The binder covered a patch running from a helical arginine, along a short strand and through a tryptophan-bearing loop, onto the face of the next helix. That patch belongs to the target, a DUF4325 domain-containing protein from Sphingobacteriaceae, and the binder was a nanobody.

Target sequence: MDLMISQVIDGNTAIAPSKGESVHEKIKQALIDQETVILDFTGMELMTTAFLNSAIGQLYAEFSTELLRDKLKIKWISQSDAVLLKKVTDTAKIYFANPADFEGNINERING

Starting nanobody: EVQLVESGGGLVQAGGSLRLSCVASGIDIDDDQMAWYRQPPGNERDWVATIQGGDTLYADSVKGRFTVSRDNAKNTLYLQMNSLEPEDTATYYCWDAEENIWGQGTLVTVSS

Computed backbone of the complex, before any changes:
Amino acid sequence: MDLMISQVIDGNTAIAPSKGESVHEKIKQALIDQETVILDFTGMELMTTAFLNSAIGQLYAEFSTELLRDKLKIKWISQSDAVLLKKVTDTAKIYFANPADFEGNINERING
Amino acid sequence: EVQLVESGGGLVQAGGSLRLSCVASGIDIDDDQMAWYRQPPGNERDWVATIQGGDTLYADSVKGRFTVSRDNAKNTLYLQMNSLEPEDTATYYCWDAEENIWGQGTLVTVSS
Repeated sequence: MDLMISQVIDGNTAIAPSKGESVHEKIKQALIDQETVILDFTGMELMTTAFLNSAIGQLYAEFSTELLRDKLKIKWISQSDAVLLKKVTDTAKIYFANPADFEGNINERING
Repeated sequence: EVQLVESGGGLVQAGGSLRLSCVASGIDIDDDQMAWYRQPPGNERDWVATIQGGDTLYADSVKGRFTVSRDNAKNTLYLQMNSLEPEDTATYYCWDAEENIWGQGTLVTVSS
């Protein structure tokens, strides 16, 4: 399933976590239906780590890293947005693997 | 760990050809968005070509002369460079969007 972020959020600026939740729910439903999701970054002008964590980072609470690597693919992402996404996904992997240690690190990773 | 290693650069006369390779280890690059960039001496890193699934895109300056391709069995991305010009002189880098990781680069020098 191709999922275009700009169409889901009806815009090209992805700042608010609530817009990220809309993307999250569409990804989640497709993964539950055992579909491969291709997340399309075409047309995105501004993205924040808050949006990306809500849309993608929180998926690591519900799905394994292996499943997400296999079933959640990205296309047409800018190099600068790929940097932000990697920070978000790396933080999410650590957080959901070691929740007891999370409080000591969350402010450094999310606010940085 | 995840690594990308470029090779195949060298000195070539204008009008000549080279094929660059980017061997990935620690990840399976199958269906990843991947790209070639180049950094001319004293300049910023410029986008050259992108591959995503079966789709390819090229910078206008290289269209018709360069071809990006992928061999999934060898976990290798290629850049075939034909009709080389002195302006193509640069260090060439491969990039993987899923991991936001760069190779170390391979130098291409095109002499007139």

All structures here were modelled, so every effect on binding is a prediction rather than a measurement. Residues are numbered sequentially along each chain, not by an antibody scheme. Each edit was made on the running best, initially the starting nanobody, and compared with it.

## Round 1: D55N

Asp55, in the binder's CDR2, lay against the target's Trp76, and D55N swapped its acid for an amide. Assessed against the target, the variant showed essentially no change in predicted affinity and was not kept. Asn55 met the same tryptophan, suggesting that this contact did not need a charge.

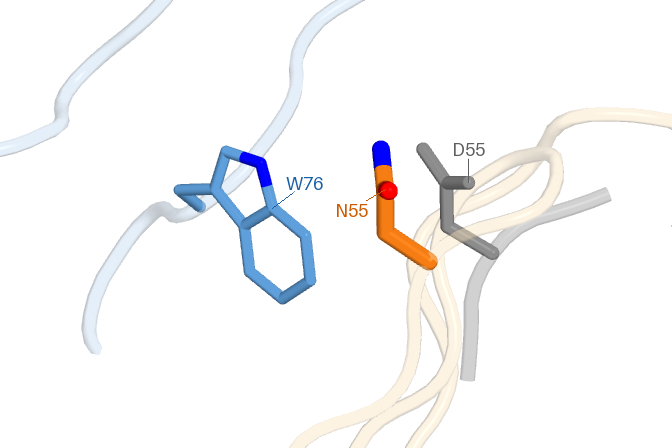
D55N beside target Trp76, with the old side chain in gray, the new one in orange and the target in blue. The close-ups each come from a single predicted structure, whose polar contacts are dashed; the text counts only contacts that most of the models share.

## Round 2: Q33L

Gln33 in CDR1 hydrogen-bonded to the backbone of target Trp76 and Ile77 and leaned on the tryptophan. Q33L made for a far worse predicted binder, which could not be placed reliably on the target. Leucine has similar bulk but no amide, so the missing hydrogen bonds were the likely cause.

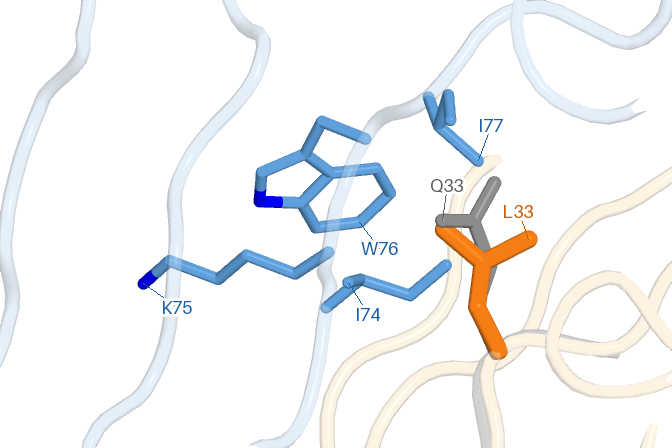
Q33L laid onto the earlier design's pose, with target Ile74, Lys75, Trp76 and Ile77.

## Round 3: E99R

E99R reversed the charge of CDR3's Glu99, which formed salt bridges with target Arg69 and Lys86. Predicted binding moved sharply downward, and no convincing complex emerged. An arginine between two basic target residues would presumably be repelled by both.

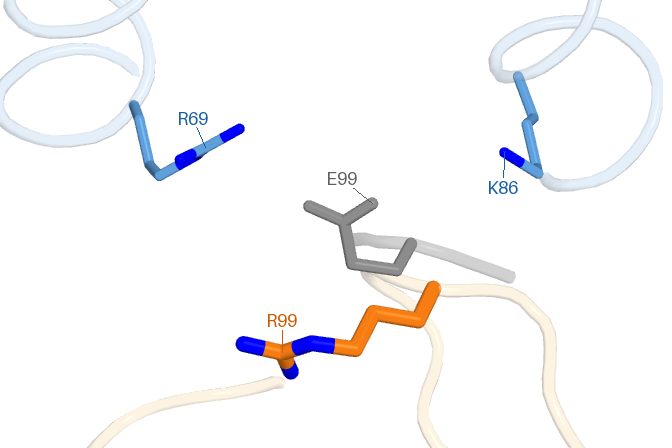
E99R with target Arg69 and Lys86.

## Round 4: D32I

Asp32 in CDR1 made a salt bridge to Lys73 on the target's strand, and D32I put a branched hydrocarbon in its place. Modelling indicated impaired binding. The variant's position was uncertain, but isoleucine would probably leave the lysine without its countercharge.

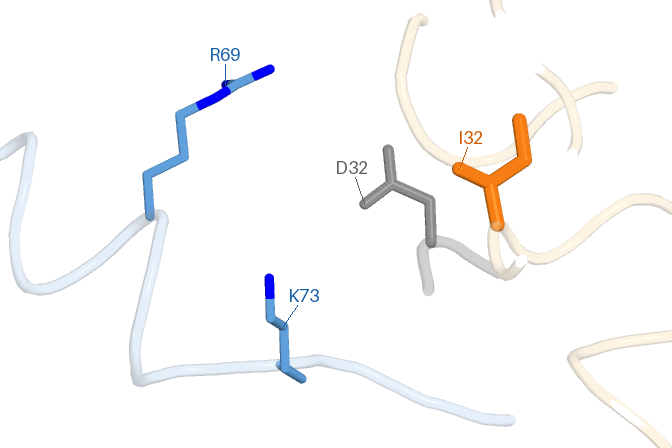
D32I near target Arg69 and Lys73.

## Round 5: E99D

E99D took one methylene out of the binder glutamate that bridged target Arg69 and Lys86. The variant showed about the same computed affinity, and the glutamate stayed. Asp99 only grazed the two basic residues, so a nearby negative charge may have been enough even without close ion pairs.

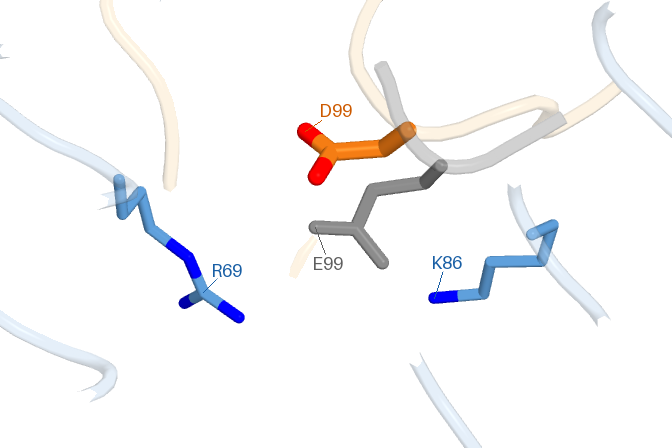
E99D alongside target Arg69 and Lys86.

## Round 6: E98D

The same shortening was applied to CDR3's Glu98, which rested on target Ile74 and hydrogen-bonded to its backbone. E98D made for a much worse binder in the prediction, with no dependable bound arrangement. The charge was unchanged, which points to reach: a backbone partner cannot swing toward a shorter side chain as a lysine or arginine can.

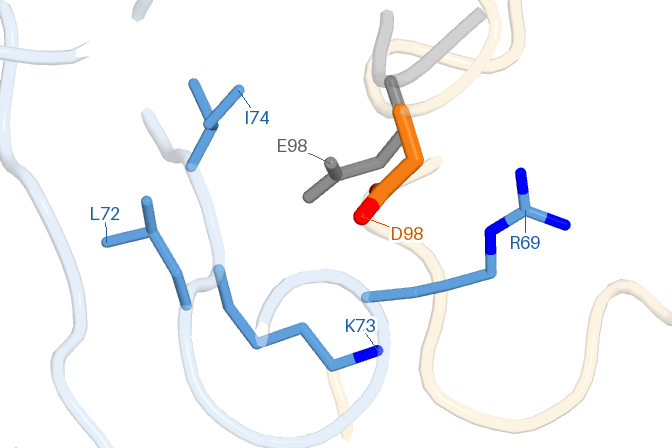
E98D with target Arg69, Leu72, Lys73 and Ile74.

## Round 7: Q52R

Gln52 in CDR2 sat against target Lys75 and Trp76, and Q52R made it longer and positively charged. Expected binding went down, and the nanobody's placement became unclear. Crowding, repulsion from the target's Lys75, or both could account for that.

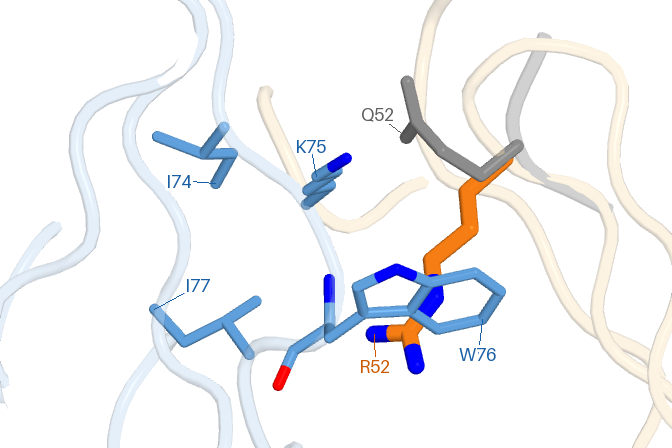
Q52R superimposed on the earlier design's pose, beside target Ile74 through Ile77.

## Round 8: L57K

Leu57 in CDR2 touched target Trp76, and L57K replaced it with a flexible, basic side chain. The model gave improved binding, and this variant became the running best. Lys57 still lay against the tryptophan, so the contacts alone did not explain the gain. Lysine can rest its carbon chain on a ring while keeping its charged tip in water, which may have suited this spot.

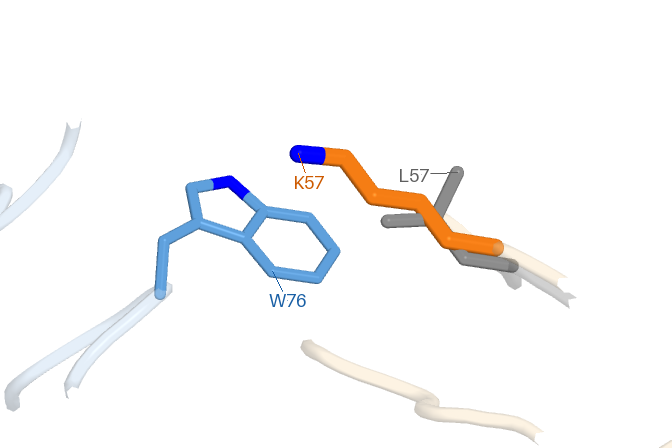
L57K next to target Trp76.

## Round 9: E99S

With Lys57 now in the binder, E99S exchanged the glutamate paired with target Arg69 and Lys86 for a small hydroxyl side chain. The variant showed a large loss in predicted affinity and had no well-defined docking position. Serine offers neither charge nor reach, and probably left both basic residues uncompensated.

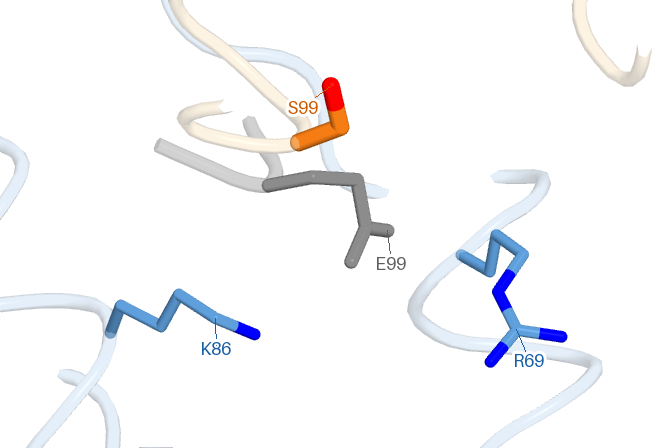
E99S near target Arg69 and Lys86.

## Round 10: E99N

E99N put a neutral amide in place of the same binder glutamate, the partner of target Arg69 and Lys86. It made for a far poorer modelled binder, without a trustworthy pose. Asparagine is close in size to the aspartate tolerated earlier, so charge looked like the deciding difference.

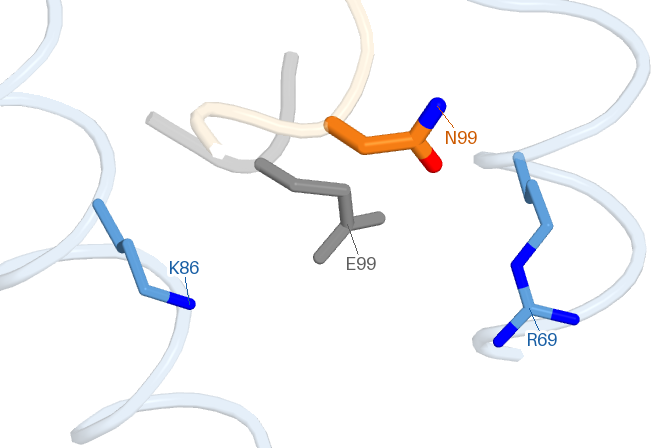
E99N beside target Arg69 and Lys86.

## Round 11: E99R

E99R was tried again, now in the Lys57 binder, replacing the acid that bridged target Arg69 and Lys86. Computed binding fell steeply, and the complex was again unresolved. The CDR2 edit apparently could not offset a positive charge facing this basic pair.

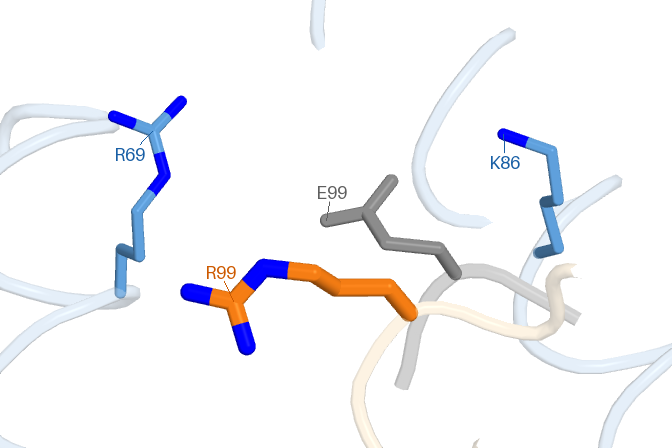
E99R shown with the target's Arg69 and Lys86.

## Round 12: D55Y

D55Y introduced an aromatic ring where the binder's Asp55 met target Trp76. Modelling pointed to weaker binding. Tyr55 still touched the tryptophan, so no lost contact explained the drop, although the site may favor a small polar residue.

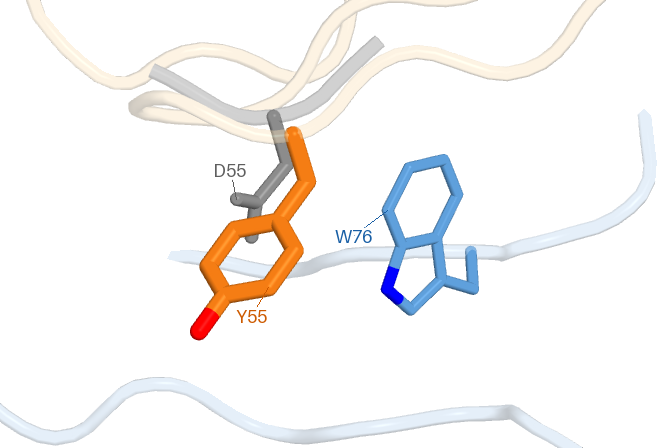
D55Y beside target Trp76.

## Round 13: D55F

D55F placed a ring without the hydroxyl at the same binder aspartate, next to target Trp76. Against the target, this variant showed a loss in predicted affinity. Phe55 also kept the tryptophan contact. Since asparagine had been tolerated, bulk or hydrophobicity seemed a likelier culprit than the missing charge.

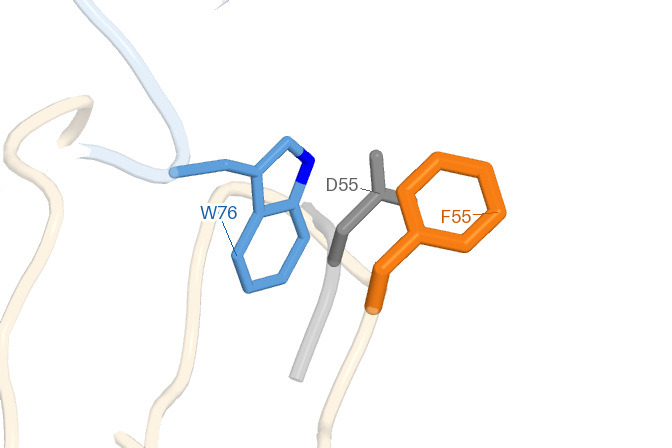
D55F with target Trp76.

## Round 14: Q33H

In the running best, Gln33 lay against target Lys75 and Trp76 and hydrogen-bonded to the backbone of Trp76 and Ile77. Q33H made for a far weaker predicted binder, whose orientation on the target was unsettled. Histidine can form hydrogen bonds, but its rigid ring probably could not put them where glutamine's amide did. Taken with leucine, this suggested that neither bulk nor polarity alone was enough.

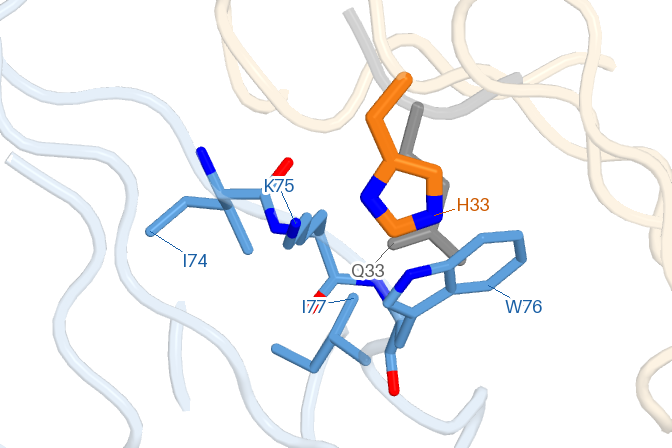
Q33H with target Ile74, Lys75, Trp76 and Ile77.

## Round 15: A97V

Ala97 in CDR3 only brushed target Ile74, Ile77 and Ala82, and A97V added two methyl groups. Predicted binding dropped a long way, leaving no reliable complex to inspect. A light contact need not mean spare room: branched valine may have crowded the target or disturbed the shape of CDR3.

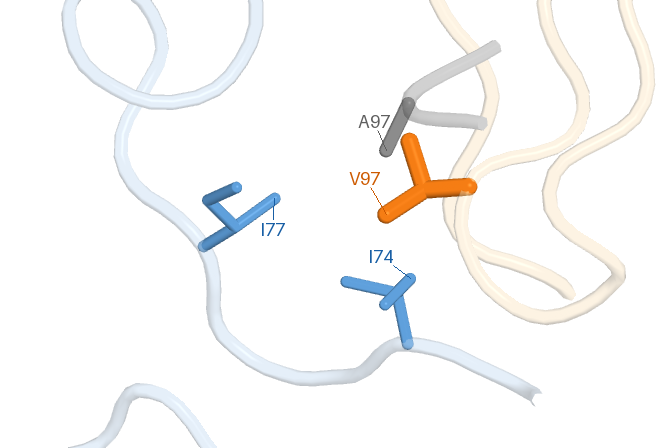
A97V near target Ile74 and Ile77.

## Round 16: N100E

Asn100 in CDR3 hydrogen-bonded to target Gln79 and lay along Ala82, Val83 and Lys86 of the same helix. For N100E, the model returned improved binding, and the edit joined L57K in the running best. Glu100 kept the same hydrogen bond and neighbours. No new salt bridge appeared, but a longer-range attraction to the target's Lys86 was a plausible contribution.

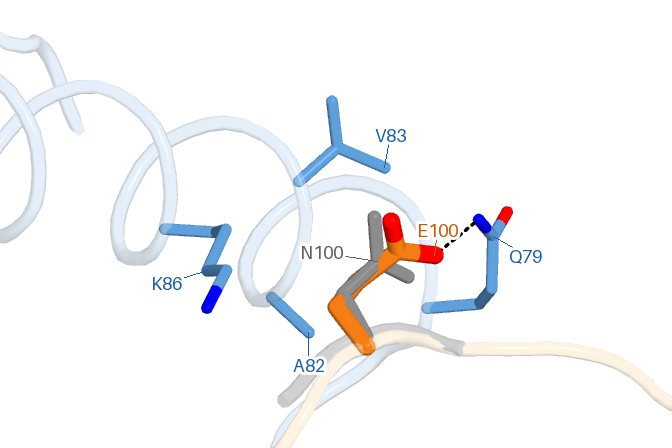
N100E with target Gln79, Ala82, Val83 and Lys86.

## Round 17: Q52S

Q52S shortened the CDR2 glutamine that rested on target Lys75 and Trp76. The variant showed a large gain in computed affinity and became the running best. Ser52 touched only the tryptophan, while the binder's Gln33 picked up contact with target Lys75 and the binder's Asp30 gained a backbone hydrogen bond to target Lys73. The smaller residue may have let CDR1 settle against the strand, a reading that also fits the loss with bulky arginine.

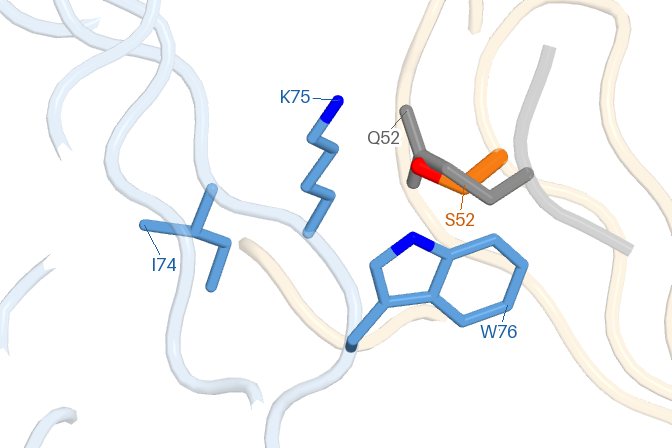
Q52S beside target Ile74, Lys75 and Trp76.

## Round 18: T50S

Thr50 in CDR2 contacted target Trp76, and T50S removed its methyl group. This made for an essentially unchanged binder in the prediction, so threonine was retained. Ser50 hardly reached the tryptophan, implying that this particular contact contributed little.

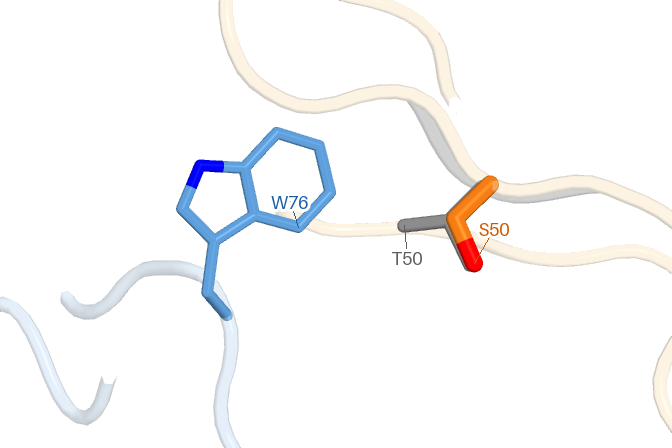
T50S next to target Trp76.

## Round 19: E100Y

The binder's Glu100 hydrogen-bonded to target Gln79 and lay against Ala82, Val83 and Lys86, and E100Y replaced it with a large neutral ring. Predicted binding turned sharply downward. Tyr100 kept those contacts and also pressed against Gln79, but the binder's neighbouring Glu99 lost its salt bridge to target Lys86. Removing one acid and disturbing another probably outweighed the extra packing.

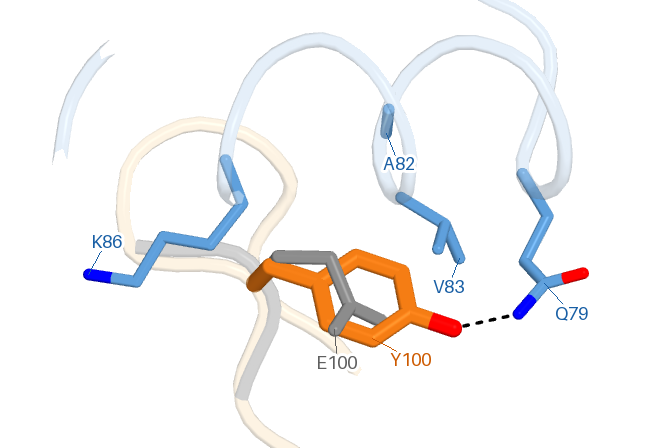
E100Y with target Gln79, Ala82, Val83 and Lys86.

## The overall best and what the target wants

The best design was the one from round 17, L57K+N100E+Q52S. It was predicted to bind far better than the starting nanobody, and its interface was modelled with confidence.

Final nanobody: EVQLVESGGGLVQAGGSLRLSCVASGIDIDDDQMAWYRQPPGNERDWVATISGGDTKYADSVKGRFTVSRDNAKNTLYLQMNSLEPEDTATYYCWDAEEEIWGQGTLVTVSS

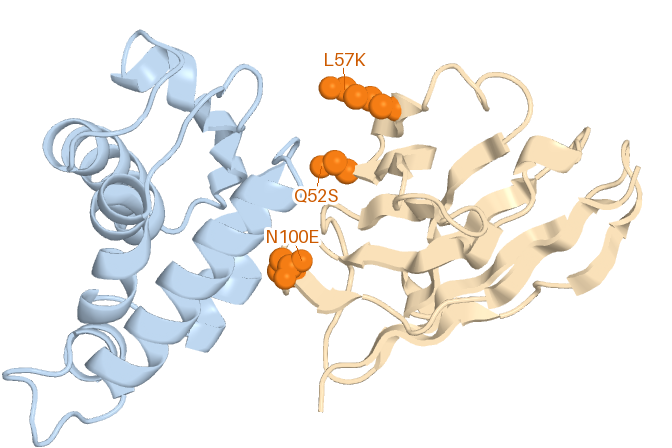
The whole final complex, with the target in pale blue, the binder in pale orange and side chains that differ from the start as orange spheres.

The predictions favor a binder that meets the target's Arg69, Lys73 and Lys86 with acids. Binder position 99 needed a negative charge, from either glutamate or aspartate, and glutamate was the best residue tried at 100. The binder's Asp32, which paired with both Arg69 and Lys73 of the target in the final complex, was preferred to isoleucine.

Where the binder hydrogen-bonded to the target's backbone, from Ile74 to Ile77, side-chain geometry appeared to matter most. The predictions favor keeping the binder's Gln33 and Glu98, since even modest substitutions there were very costly.

Around target Trp76, they favor a small residue at binder position 52, a small polar one at 55 and lysine over leucine at 57, with either threonine or serine at 50. The binder's Trp95 and Trp102 lay against the target helix at Gln79, but neither was varied, so their contribution is untested.

The changes to avoid, by these predictions, are neutralizing or reversing the acids that face the basic patch, and adding bulk at binder positions 52, 55 or 97. The largest predicted gain came from trimming a side chain, which apparently allowed a neighbouring loop to fit the target more closely.